The surface this antibody covered was built mainly from a stretch of helix and the loop and strand that follow it, a mix of hydrophobic and charged side chains. It belonged to a BD-FAE-like domain-containing protein from Enterococcus, and the binder was an Fv, a pair of heavy-chain and light-chain variable domains. Every structure and outcome I'll describe was predicted by computer, and none was measured.

Here was the target: MKILPITMEDTQNKLTVHAMGYVMDTIPEIDPNRRRPAIIICPGGGYHRLSPRESEPVAIQMLALGYQAFILQYSVDAESFYPKQLFQLAHLIRYVRQHAMEFTVDPEKIVVAGFSAVGHLT

And here was the starting antibody: VH: QVQLVQSGAEVKKPGASVKVSCKASGYTNYYFAFEWVRQAPRQGLEWMGEIYPALNVTRLNQKFKDRVTMTRDTSTSTVYMELSSLRSEDTAVYYCAREDARNGGLYWGQGTLVTVSS VL: DIVMTQTPLSLSVTPGQPASISCRSSQSVQDKNGKNFLYWYLHKPGQPPQLLIYEASNRASGVPDRFSGSGSGTDFTLKISRVEAEDVGVYYCMQDTLSPLTFGGGTKVEIK

In silico complex, binder last:
């Protein structure tokens, strides 16, 4: 398992996008060519979000279910508000797809899950 | 293989609007962006904008931002580009395209010829 | 926006001879992980653009090995080792590292 900090720049919107990737390597004895689906986990709307400490157990649960997991970390500056949250999500989707080989992800199988204010998946 | 099937050619008068459709045959993942690109006669490719259908987020080329609207209908796997206040300079082939998940390059619809004439 | 400049604007080539097309960007298209999201397309009349090269140097599926891409950062080259009649058309580079997507102005390749 690797825990990978991810940073992306959006110069058009003057925005820095942060995320944390939780990725499992292939197990060559079982399937050296395995590609996992990816799940991108968004903290809930209304500018409430899980802290990294709160979101990590959720990511680990998704790994156990066979996903590579990515937690969108809204910017710590004022640029994290709607609609910029949607731009941040769009950037992370594109990043995961563009780096699918590095993450051992099937780029055709990327899904997004949102949290309510109480951290419920979907 | 996902195919992008666009609506047929259109002839319009100056000042009218045109709405081009792009249906993704066999497409199941709407988190990918769809790109709209045009080519006027004897000119190169010009990016008009993109839409993420699942997010309903658009980014438009500033050249067109006041005249272009991009929409989607997820129930029919279709995205749309509407260009208003048409001028003769808008005569072009309009392409929709989407990123190929495996290589990151674009795969393209067949194109829609829009002719703007008096 | 990143400006993509292609040279030459047109190229007339004897069949079987090599061709080389340059694409230069106004700023680096290399991302923070060292990847160059730089693409080459061939656009033949009556057809949509066809992907030739992805991520600067990788041939797309079904593309002959006479096509090769190279370069990094701001300077990229598409080479055709032996031009054939089916290679006639307009070649475009495209960058996808920074929004918006931008295309080079195109290079027309024709047979002498």

I'll number residues sequentially along each chain, without any antibody scheme. Each mutant was made from, and compared with, the best design so far, which I'll call the reference.

Let's begin with heavy-chain N29Y+E99M. The asparagine hydrogen-bonded to the target's backbone at E108 and I110, while the glutamate lay against target R97 and formed a salt bridge with it. When this pair was modeled, the complex was destabilized. Neither new side chain could be placed reliably. Methionine cannot pair with arginine's charge, which was one plausible cost, but the tyrosine may have contributed too.

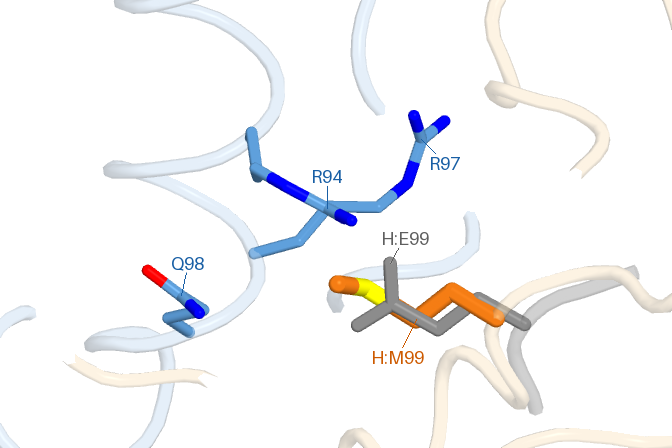
Heavy-chain E99M, with the old side chain in gray, the new one in orange, and target R94, R97 and Q98 in blue. Each close-up shows one of several predicted models, with close polar atoms joined by dashes; the text follows the consensus of the predictions, so the two can differ.

Heavy-chain T58L changed a CDR-H2 threonine that only grazed the target's F87. Against the reference, this mutant roughly tied on predicted affinity and was not kept. The leucine made the same glancing contact, so its extra hydrophobic surface probably had nowhere to be buried.

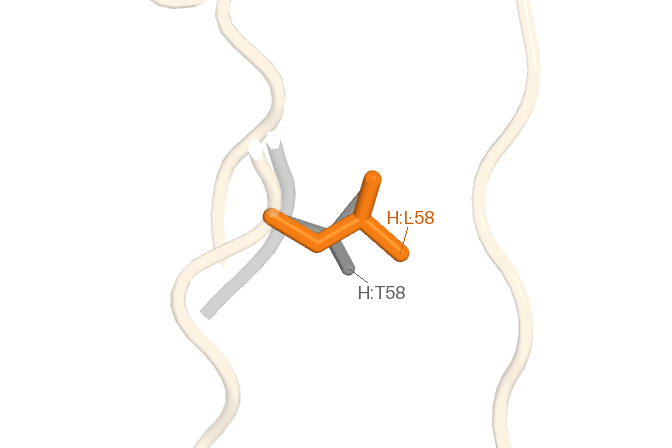
Heavy-chain T58L, with no target residue close enough to be drawn.

Heavy-chain F32E put an acid in place of a CDR-H1 ring that rested against target R97. Versus the reference, it was predicted to bind far worse. You might have expected a new salt bridge, but the model found no dependable pose. An aromatic ring offers arginine a broad face to lie on, and a charge was apparently no replacement for that.

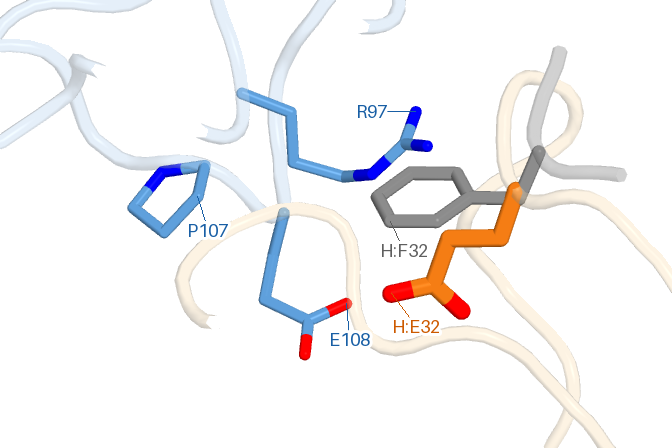
Heavy-chain F32E laid onto the earlier design's pose, with target R97, P107 and E108.

Heavy-chain E99L exchanged only the CDR-H3 glutamate, the salt-bridge partner of target R97. The modeled complex suggested that this loosened binding. The leucine's placement was uncertain, but like the earlier methionine it had no charge to offer, and I'd infer that the arginine needed an acid here as well as a ring nearby.

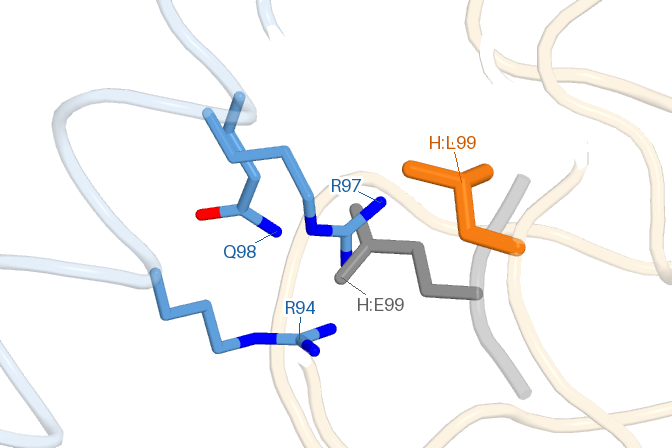
Heavy-chain E99L, shown with target R94, R97 and Q98.

Heavy-chain Y31E+F32R replaced two adjacent rings with charges. The tyrosine sat on the target's hydrophobic I93, V111 and V112, and the phenylalanine on its R97. With both substitutions applied, predicted binding was reduced. No trustworthy contacts emerged for either residue. Losing aromatic packing was the likely cause, though this mutant could not divide the cost between them.

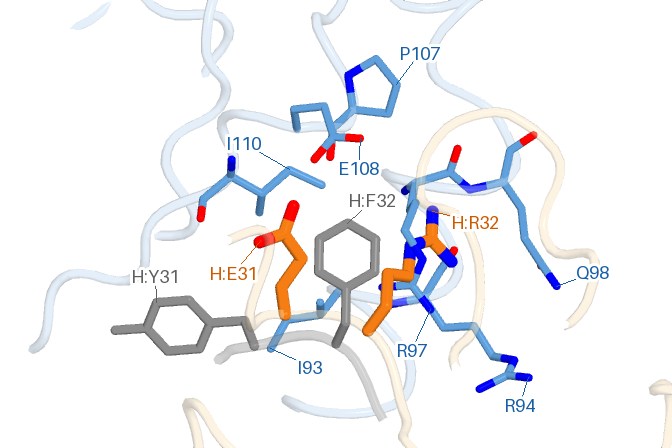
Heavy-chain Y31E+F32R laid onto the earlier design's pose, with target residues including I93, R97 and I110.

Heavy-chain Y52W enlarged a CDR-H2 tyrosine that touched target A90 and hydrogen-bonded to R94. Per the model, it probably boosted affinity, by a large margin, and it became the reference. The tryptophan spread across the target's A90, I93 and R94, so its broader ring presumably covered the helix better. Elsewhere, heavy-chain D100 no longer sat near the like charge of target E108, and light-chain D96 lost its salt bridge to target R94.

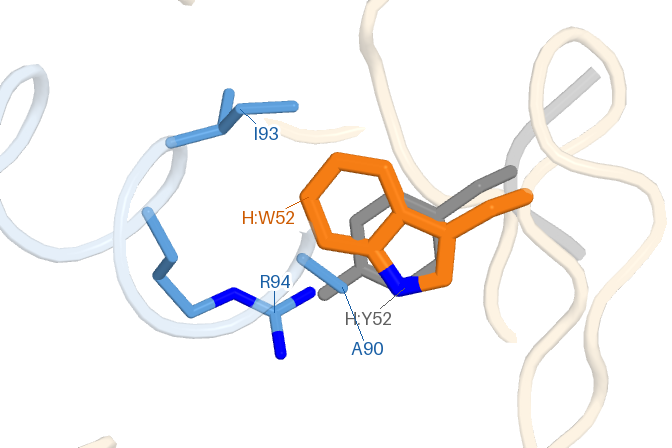
Heavy-chain Y52W, shown with target A90, I93 and R94.

Heavy-chain Y31W+W52I altered that tryptophan along with the tyrosine on target I93, V111 and V112, whose backbone now also hydrogen-bonded to target R97. When these substitutions were modeled, the complex was severely destabilized. Neither residue had a well-defined position. Isoleucine may have covered too little of the helix, the new tryptophan may have crowded its site, or both.

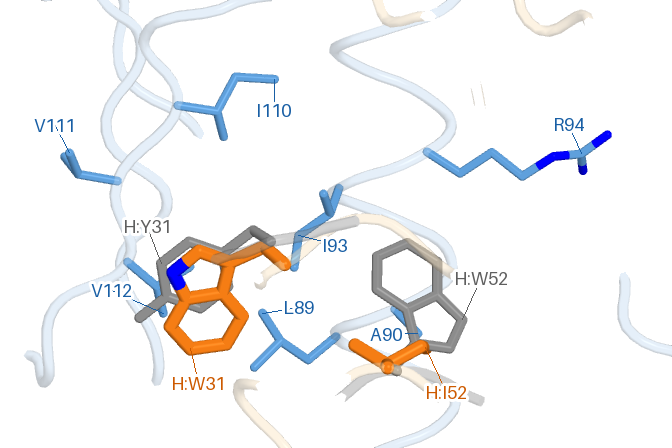
Heavy-chain Y31W+W52I, with target residues including A90, I93, R94, V111 and V112.

Heavy-chain R102E reversed the charge of a CDR-H3 arginine that formed salt bridges with target D106 and E108 and leaned on the latter. On predicted affinity, it about tied with the reference, which stayed in place. The glutamate sat near the like charge of target D106, but it also paired with the target's R35 and touched P107. With both charges within reach, the gains and losses may have canceled.

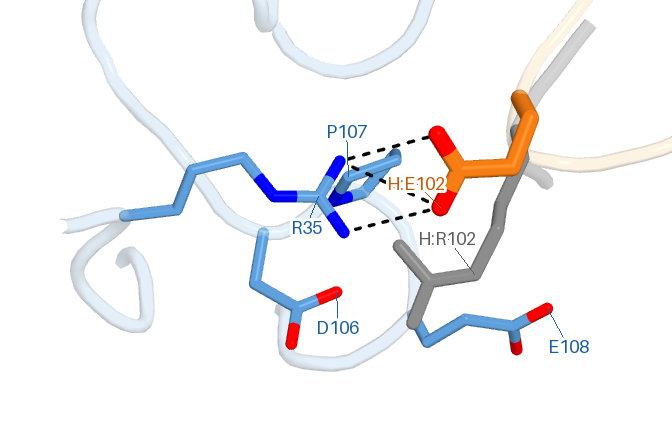
Heavy-chain R102E, shown with target R35, D106, P107 and E108.

Heavy-chain N29F replaced the asparagine that, in this reference, hydrogen-bonded to the backbone of target E108. The mutant was computed to bind far worse. The phenylalanine made no lasting contact with the target, although light-chain S99 gained a hydrogen bond to target Q12. A bulky ring may have disturbed how CDR-H1 sat, which would also fit the earlier mutant with tyrosine here.

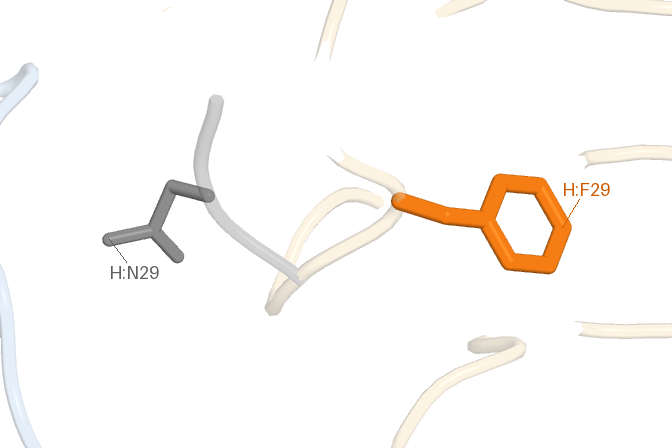
Heavy-chain N29F, with the old binder laid onto the new pose and no target residue near enough to draw.

Heavy-chain W52L+R59E changed the tryptophan on target A90, I93 and R94, together with an arginine close to the like charge of R94. The modeled complex suggested that binding loosened greatly. Neither new residue could be located with confidence. Relieving a repulsion sounds helpful, so I suspect the missing ring, but the glutamate was never tested alone.

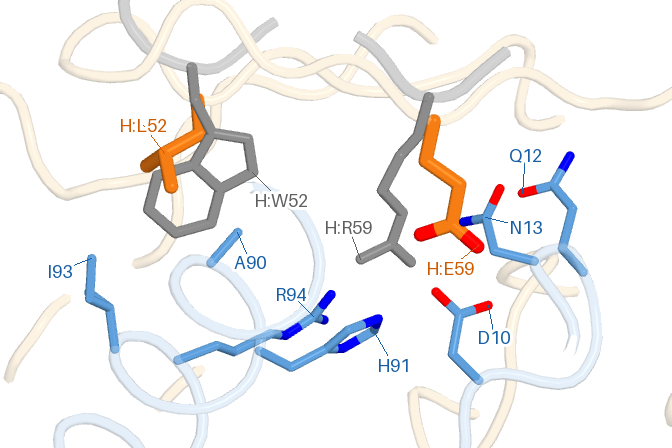
Heavy-chain W52L+R59E, with target residues including Q12, A90, I93 and R94.

Heavy-chain N56G removed a CDR-H2 side chain that had no consistent partner on the target. With it applied, binding was expected to be roughly maintained, and the reference stood. The glycine found no partner either, and a hydrogen bond from the heavy-chain L60 backbone to target Q12 disappeared. Apparently neither that bond nor the asparagine mattered much.

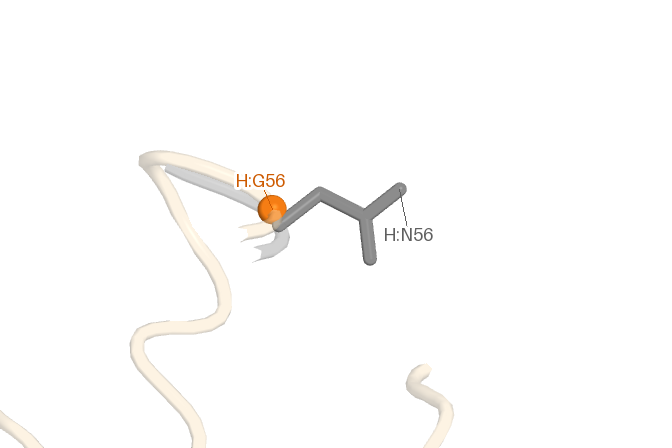
Heavy-chain N56G, with no target residue close enough to be drawn.

Light-chain P100S replaced a CDR-L3 proline that made no persistent contact with the target. Per the model, it probably raised affinity, and it joined heavy-chain W52 in the reference. The serine only brushed target Q12. Around it, though, light-chain L98 settled against target M8 and H91, and the light-chain D1 backbone hydrogen-bonded to target Q12. Meanwhile, heavy-chain L60 lost its bond to that glutamine, and heavy-chain E99 lost a salt bridge to target R94. Proline restricts the backbone, so removing it may have let the loop fit better.

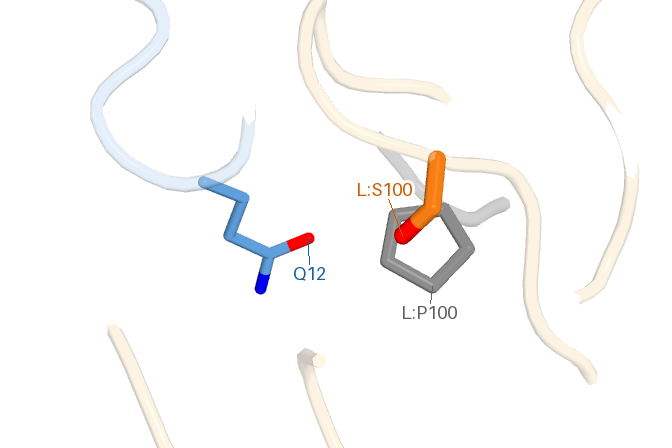
Light-chain P100S, shown with target Q12.

Heavy-chain N29S shortened the asparagine, which now touched target E108 and hydrogen-bonded to the backbone of I110. When it was modeled, the complex was essentially as stable as before, and the substitution was not carried forward. The serine held no regular contact with the target. That suggested the asparagine's contacts were dispensable, and that phenylalanine's problem had been its bulk.

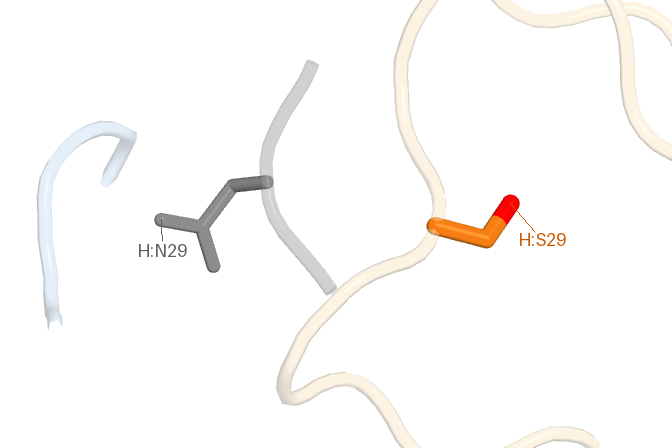
Heavy-chain N29S, with the old binder laid onto the new pose and no target residue near enough to draw.

Heavy-chain W52Y put tyrosine back where tryptophan spanned target A90, I93 and R94. Against the reference, it lost on predicted affinity. The tyrosine touched target A90 and hydrogen-bonded to its backbone, and heavy-chain N29 regained a bond to the backbone of target E108. Those bonds seemingly could not make up for the lost packing on the target's I93 and R94.

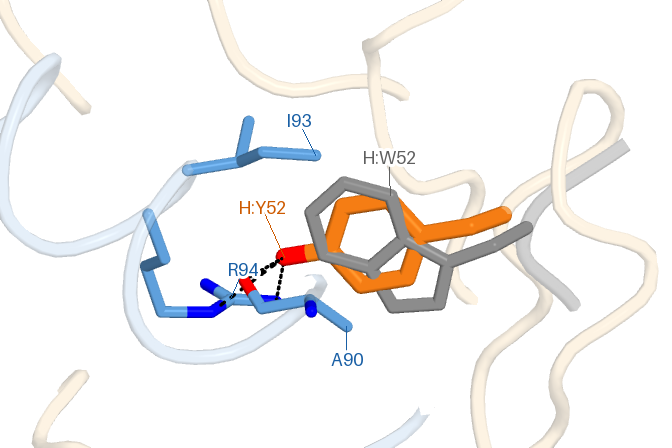
Heavy-chain W52Y, shown with target A90, I93 and R94.

Then came heavy-chain Y27F + light-chain D96F. The tyrosine had no stable target contact, while the aspartate, in this reference, again formed a salt bridge with target R94. The pair was predicted to bind better, and both substitutions entered the reference. Heavy-chain F27 still did not engage the target, but light-chain F96 and L98 both lay against target R94, and heavy-chain E99 recovered its salt bridge there. Heavy-chain N29 also bonded to the backbone of target E108, while heavy-chain R102 lost its bridge to that residue and light-chain L98 left target H91. Perhaps R94 gained a hydrophobic wall while other acids satisfied its charge, but neither substitution was tested alone, so neither gets the credit.

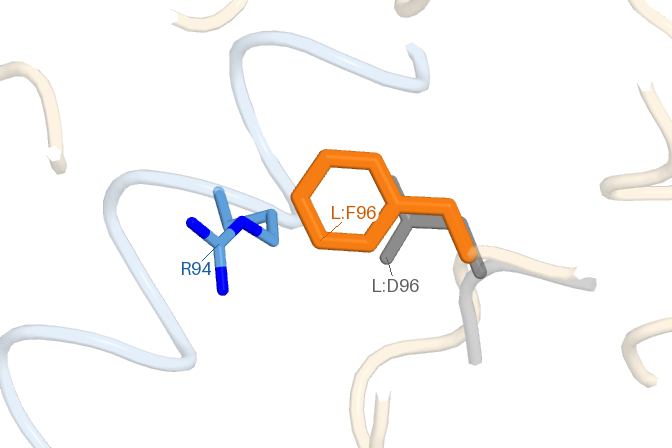
Light-chain D96F, shown with target R94.

Heavy-chain Y31E + light-chain F37P exchanged the tyrosine on target I93, V111 and V112, and a CDR-L1 phenylalanine resting on target Q98. The modeled complex suggested looser binding than the reference. The glutamate still touched target I93 and V112, kept the backbone bond to R97 and added a backbone-to-backbone bond with I110, but it lost V111. The proline made no sustained contact. Heavy-chain Y30 moved onto target E108, K109 and I110, while heavy-chain N29 lost its bonds to the target's backbone. This rearrangement apparently failed to compensate for one or both missing rings.

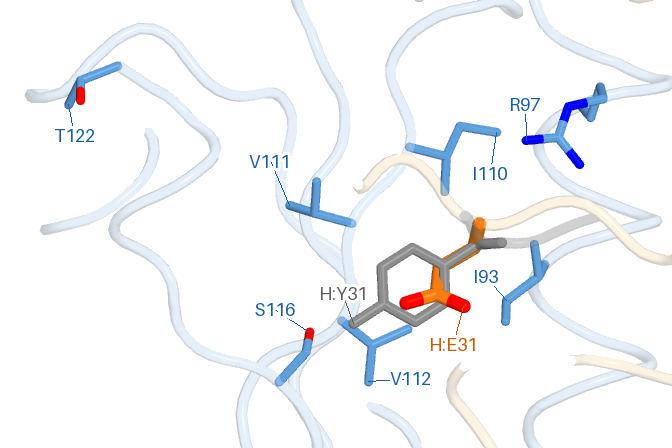
Heavy-chain Y31E, with target residues including I93, R97, I110, V111 and V112.

So the best design carried heavy-chain Y27F+Y52W and light-chain D96F+P100S. It was predicted to bind far better than the starting antibody, and its interface was modeled with confidence.

Here was its sequence: VH: QVQLVQSGAEVKKPGASVKVSCKASGFTNYYFAFEWVRQAPRQGLEWMGEIWPALNVTRLNQKFKDRVTMTRDTSTSTVYMELSSLRSEDTAVYYCAREDARNGGLYWGQGTLVTVSS VL: DIVMTQTPLSLSVTPGQPASISCRSSQSVQDKNGKNFLYWYLHKPGQPPQLLIYEASNRASGVPDRFSGSGSGTDFTLKISRVEAEDVGVYYCMQFTLSSLTFGGGTKVEIK

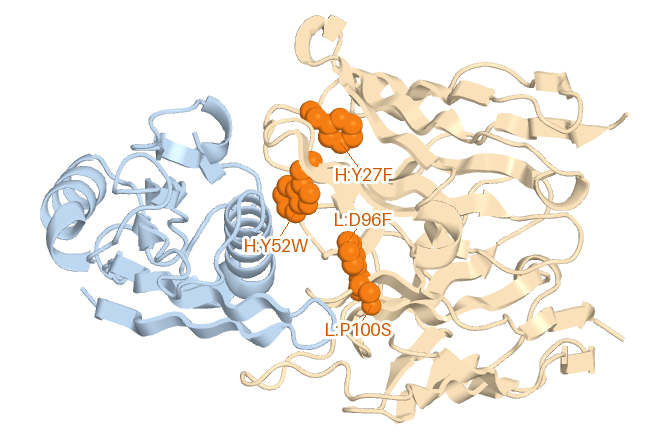
The whole final complex, with the target in pale blue, the binder in pale orange, and side chains that differ from the start as orange spheres.

What did this target want from a binder? The predictions favored aromatic rings at the center of the interface: above all, tryptophan at heavy-chain 52 across target A90, I93 and R94, and phenylalanine at heavy-chain 32 against target R97. Heavy-chain Y31 on the hydrophobic patch and light-chain F96 and F37 fitted that picture, though they were varied only in pairs. Heavy-chain L55 and V57 covered the helix from target L86 to A90 and went untested.

They also favored an acid at heavy-chain 99, bridging target R94 and R97, with heavy-chain E35 and E50 further pairing with R94. Toward the edges, they preferred a small polar residue at heavy-chain 29 and serine over proline at light-chain 100, while heavy-chain 56, 58 and 102 tolerated the substitutions tried. What they disfavored was a bulky ring at heavy-chain 29, a hydrophobic residue at heavy-chain 99, and trading the central rings for smaller or charged side chains, even with an opposite charge close by on the target.